# Minibinder variants against a phosphomannose isomerase cupin domain

The target is the C-terminal cupin domain of a type II phosphomannose isomerase.

Target sequence: MAENTLSNPISNIYFESRPWGNFTQYTHDVLSTVKVIEIKGGEILSLQLHHFRDELWVALDEGIVAEAAGQKHFLSPGETLFVPRETKHRLSASKTARVLEIAFGKFDENDIVRFEDKYGREKESVQPN

Starting binder sequence: NEEEEQEYLRQKAAKLFLGGIQQMYKTGKMSDEKYNEVSEKESELLQKKQYKEAIKLIYEALQ

All structures and binding outcomes here come from computational prediction, not measurement.

## 1. M24L and S43Y

Binder M24, in helix 1, has no steady target contact, while S43, in helix 2, rests against target F115. With both mutations, predicted affinity increases sharply, and this variant becomes the template, the best design so far and the base for further mutations.

Y43 reaches target L49 and K88 as well as F115, whereas L24 remains out of contact. Binder R10 also settles against target E86, and binder E42 gains a hydrogen bond to target H51. The tyrosine ring covering greasy surface is the likeliest cause, though the mutations are not tested separately.

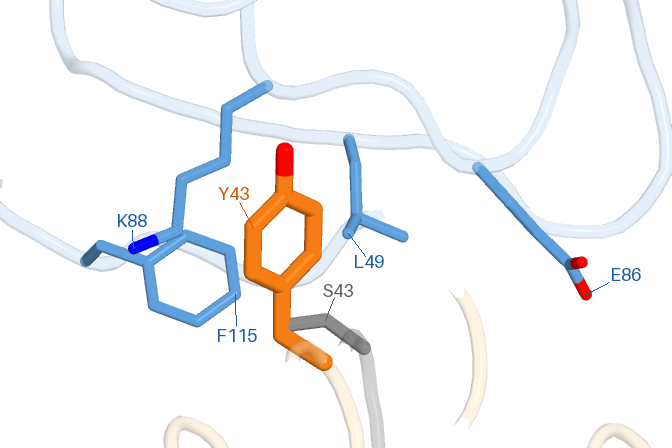
S43Y with target L49, E86, K88 and F115; in close-ups the old side chain is gray, the new one orange and target residues blue. Only one of the repeated predictions is pictured each time, with dashes for its possible hydrogen bonds; the text follows the consensus of the predictions, so the two can differ.

## 2. K15F

Binder K15, in helix 1, lies against target F52. If we introduce K15F, the model predicts much looser binding.

No reliable bound structure emerges, so the cause is uncertain. An aromatic partner for F52 looks reasonable, but this site may prefer a flexible, water-friendly side chain.

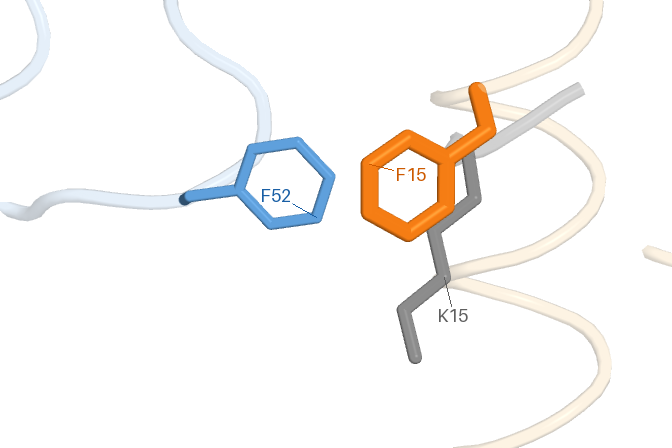
K15F beside target F52.

## 3. R10K

Binder R10, in helix 1, hydrogen-bonds to the backbone of target H51 and both packs against and forms a salt bridge with E86, despite the like charge of R85 nearby. The R10K form is predicted to perform far worse than the template.

The model cannot place it confidently. Lysine keeps the charge but lacks arginine's broad, hydrogen-bonding guanidinium group, which this template may depend on.

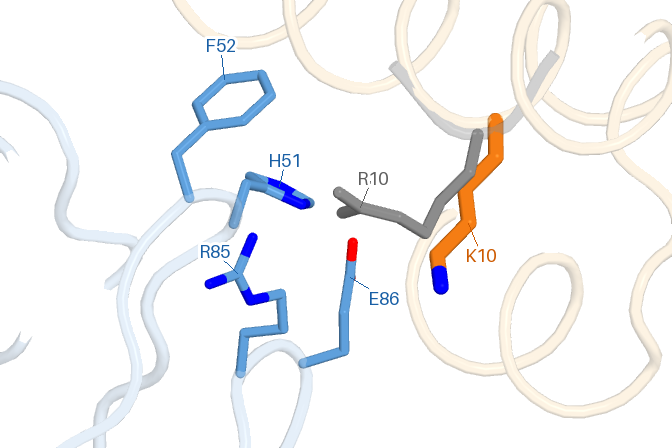
R10K with target H51, F52, R85 and E86.

## 4. R10Q

Glutamine now replaces the same arginine, the partner of target H51 and E86. The predicted binding outlook is strongly negative.

Again there is no dependable pose. Glutamine can donate hydrogen bonds, but it is shorter and neutral, so it would give up the salt bridge to E86.

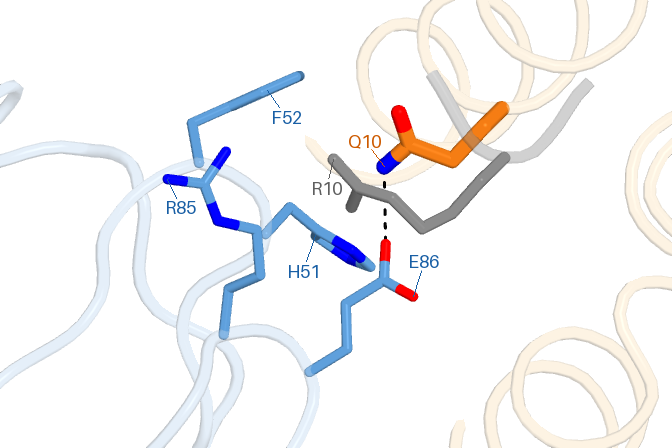
R10Q with target H51, F52, R85 and E86.

## 5. Y43Q

Binder Y43 sits against target L49, K88 and F115. The Y43Q variant's computed affinity drops steeply.

Its placement on the target is uncertain. A polar amide is probably a poor match for a patch made of leucine, phenylalanine and the hydrocarbon stem of lysine.

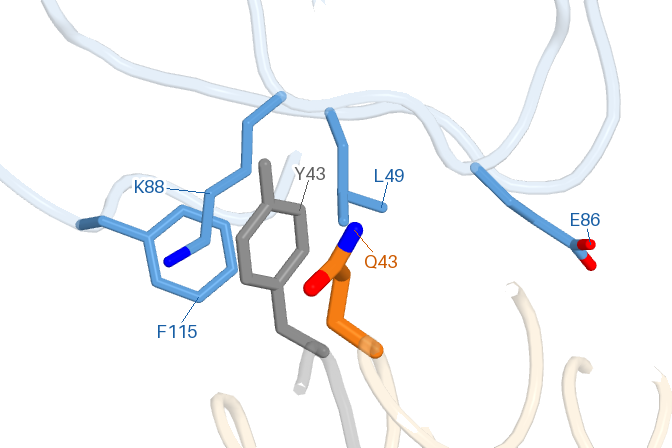
Y43Q with target L49, E86, K88 and F115.

## 6. Q11I and Q47E

Binder Q11, in helix 1, touches target F52, and Q47, in helix 2, hydrogen-bonds to the backbone of target E86. With both mutations, we see much looser predicted binding.

No trustworthy pose results, and neither mutation can be singled out. Glutamate would bring a negative charge near E86 and lose the amide donor, while branched isoleucine might fit badly against F52.

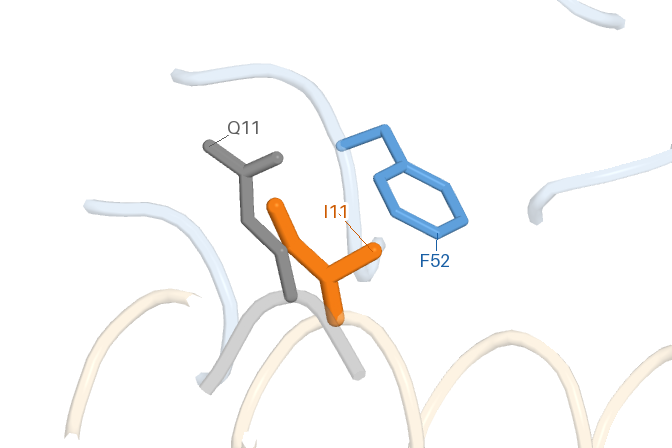
Q11I beside target F52.

## 7. Y43D

Aspartate replaces the binder tyrosine that covers target L49, K88 and F115. This form is expected to perform far below the template.

D43 still touches K88 and F115 and adds a salt bridge to K88, but it loses L49. Binder R10 and L46 stop packing against target E86, and the bond from binder E42 to target H51 disappears. The new ion pair apparently cannot repay the cost of putting a charge on this largely nonpolar patch.

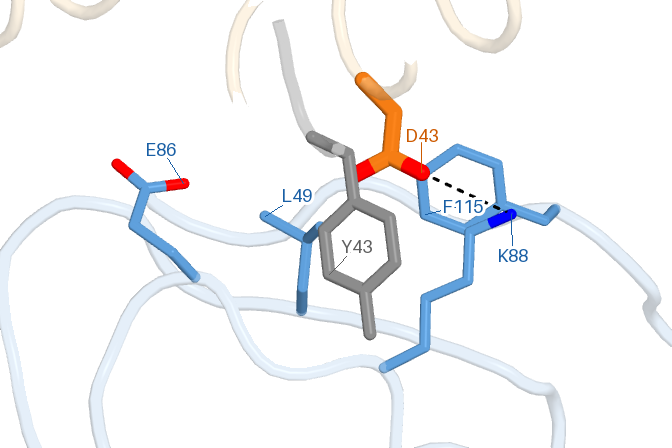
Y43D with target L49, E86, K88 and F115.

## 8. E40I

Binder E40, in helix 2, forms a salt bridge with target K88 and leans on F115. The modelled binding outlook for E40I is negative.

I40 only grazes F115 and cannot pair with K88. Binder E42 also loses target H51, and binder L46 loses E86. Glutamate seems to suit this spot because it offers both charge pairing and packing.

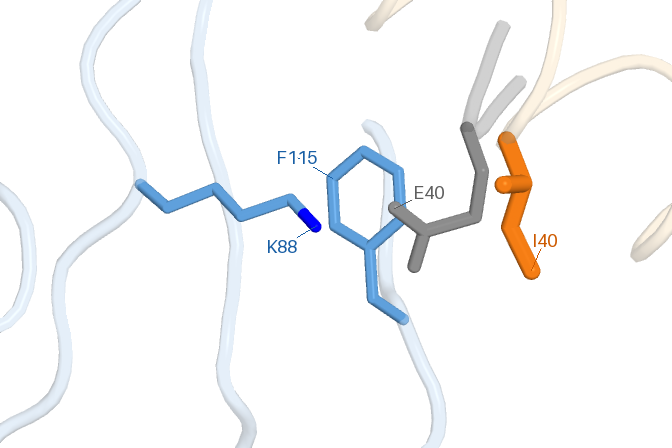
E40I with target K88 and F115.

## 9. K15I

Isoleucine replaces the binder lysine that rests on target F52. The variant's predicted affinity decreases greatly.

There is no convincing pose from which to read a cause. Both hydrophobic replacements fare poorly, suggesting that lysine's charge or flexibility matters on this template.

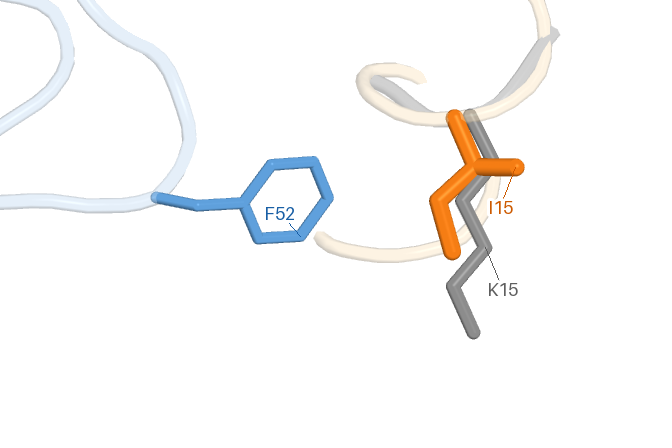
K15I beside target F52, with the variant laid onto the earlier design's pose.

## 10. E42K

Binder E42, in helix 2, hydrogen-bonds to target H51. If we reverse its charge with E42K, the prediction is much looser binding.

K42 still hydrogen-bonds to H51, and only the contact between binder L46 and target E86 is lost. These contacts do not explain so large a drop, though a positive charge may be unwelcome here.

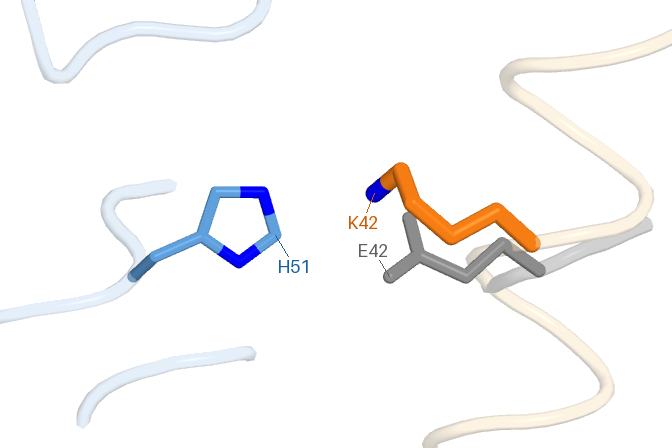
E42K beside target H51.

## 11. Q22N

Binder Q22, in helix 1, hydrogen-bonds to the backbone of target I112. The Q22N form is predicted to outperform the template, and it becomes the new template.

N22 keeps that bond with a side chain one carbon shorter. In helix 2, binder Y35 and S39 gain hydrogen bonds to the backbone of target R114, and Y35 also packs against that residue. The shorter amide may let the binder sit closer to this loop.

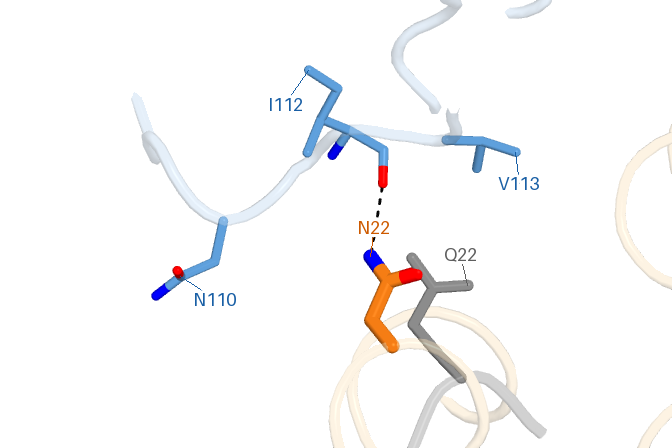
Q22N with target N110, I112 and V113.

## 12. R10K on the N22 template

Binder R10 still engages the target's H51 backbone and E86 when lysine is tried again. The computed binding outlook is neutral, and the template keeps arginine.

K10 makes only glancing contact with E86. Hydrogen bonds from binder E42 to target H51 and from binder Q47 to target E86 vanish, while N22 gains one to the backbone of target N110. Better anchoring along that loop may explain why a mutation that was so costly before is now tolerated.

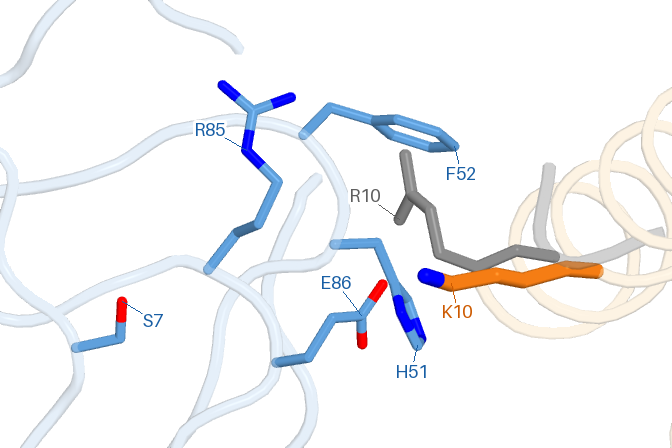
R10K with target S7, H51, F52, R85 and E86.

## 13. R10S and E42S

Binder R10 contacts target H51 and E86, and binder E42 also bonds to H51. With serine at both positions, predicted affinity falls sharply.

The model finds no secure placement. Serines are probably too short to maintain these links, and removing both partners of H51 together may be too much, but their separate effects are unknown.

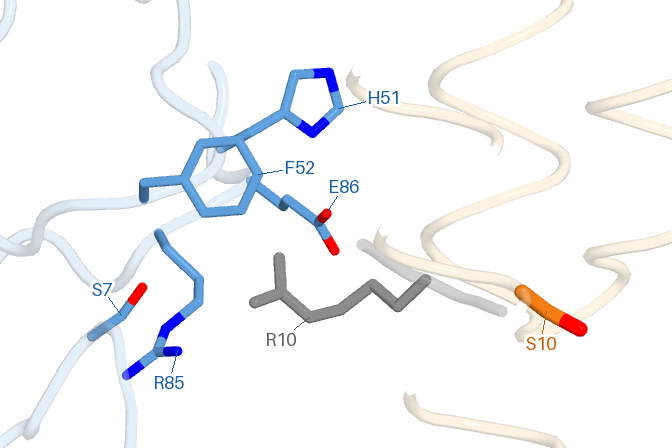
R10S with target S7, H51, F52, R85 and E86, with the variant laid onto the earlier design's pose.

## 14. E7K

Binder E7, in helix 1, makes no lasting contact with the target. If we introduce E7K, predicted binding holds steady, and the mutation is not carried forward.

K7 makes no lasting contact either. Binder R10 loses its bond to the target H51 backbone but also moves away from the like charge of R85, and binder Q47 loses its bond to target E86. These changes may roughly cancel.

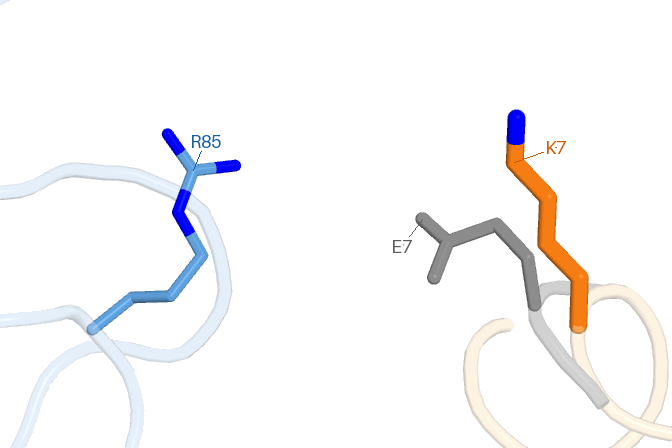
E7K with target R85.

## 15. E42Y

Tyrosine replaces binder E42, whose contact is a hydrogen bond to target H51. This form performs better than the template in the prediction and takes its place.

Y42 keeps a hydrogen bond to H51 and adds packing against H51 and V113, although binder K15 and L18 lose touch with target F52. Tyrosine probably suits the site by combining a hydrogen-bonding tip with a ring that covers nearby surface.

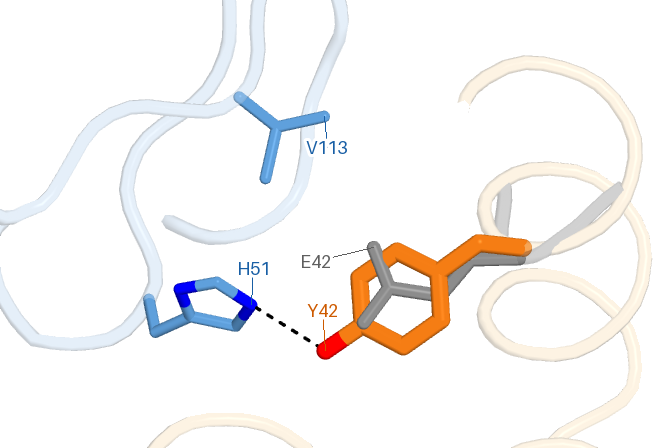
E42Y with target H51 and V113.

## 16. F17I

Binder F17, in helix 1, presses against target V113. The predicted binding outlook for F17I is strongly negative.

I17 merely brushes H51 and V113, the binder shifts on the target, and binder Y42 loses V113 too. Hydrophobicity alone seems insufficient: the ring's size and shape probably hold this part of the interface in place.

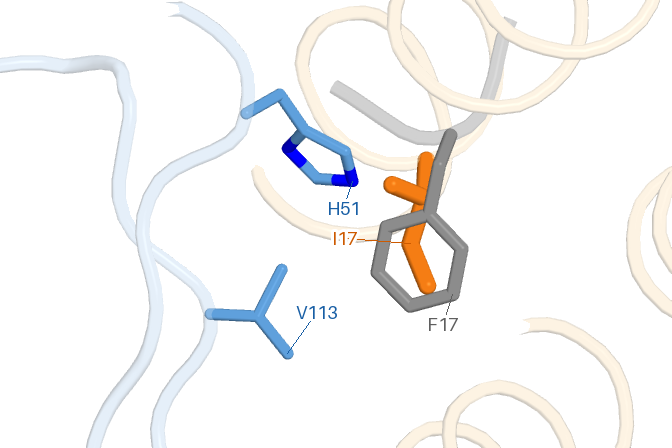
F17I with target H51 and V113.

## 17. D32K and Y43A

Binder D32, in helix 2, pairs with target K123 in the starting design but has no steady contact in the template. Binder Y43 covers target L49, K88 and F115. With both mutations, predicted affinity is maintained, and the template stays unchanged.

K32 remains out of contact. A43 touches only F115, while binder L46 picks up target L49. Unlike glutamine or aspartate, alanine brings no polar group to the patch, which may explain the tolerance. The N22 and Y42 now present could also help, and a contribution from D32K cannot be excluded.

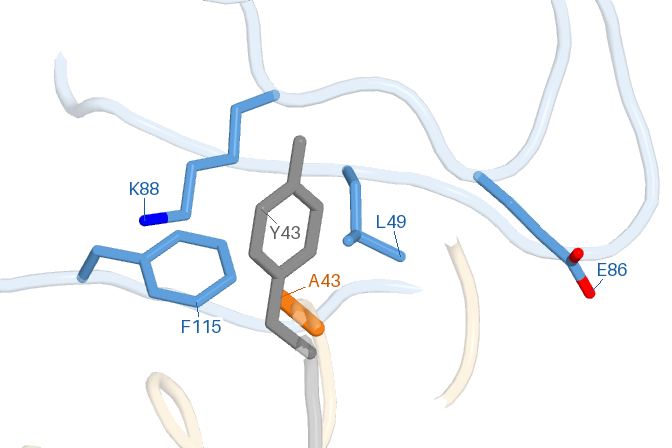
Y43A with target L49, E86, K88 and F115.

## The final design

The best design is variant 15, carrying Q22N, M24L, E42Y and S43Y. It has a confidently modelled interface and is predicted to bind far better than the starting binder.

Final sequence: NEEEEQEYLRQKAAKLFLGGINQLYKTGKMSDEKYNEVSEKYYELLQKKQYKEAIKLIYEALQ

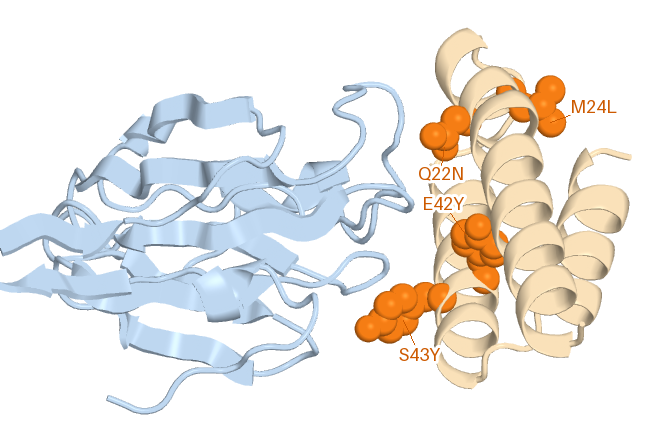
The final complex, with the target pale blue, the binder pale orange and side chains that differ from the start as orange spheres.

## What the predictions favor

The target presents loops, and the predictions favor meeting their side chains with aromatic rings and their backbone with hydrogen-bonding groups. On the binder, that means phenylalanine at 17 against target V113, tyrosine at 42 against H51 and V113, and tyrosine at 43 over L49, K88 and F115. Alanine at 43 is tolerated in a later variant that also carries D32K.

Among polar contacts, the predictions favor asparagine at binder position 22 for the target I112 backbone and glutamate at 40 for K88. Arginine at 10, linking H51 and E86, is the safest choice, since lysine matches it only once N22 is present. Binder Y35 and S39 at the R114 backbone, Q47 at the E86 backbone, and packing by Q11, A14, L18 and L46 complete the interface, though none is tested alone.

The predictions disfavor glutamine or aspartate at binder position 43, lysine at 42, isoleucine at 17 or 40, glutamine at 10, and phenylalanine or isoleucine at 15. They also disfavor the pairs Q11I with Q47E and R10S with E42S.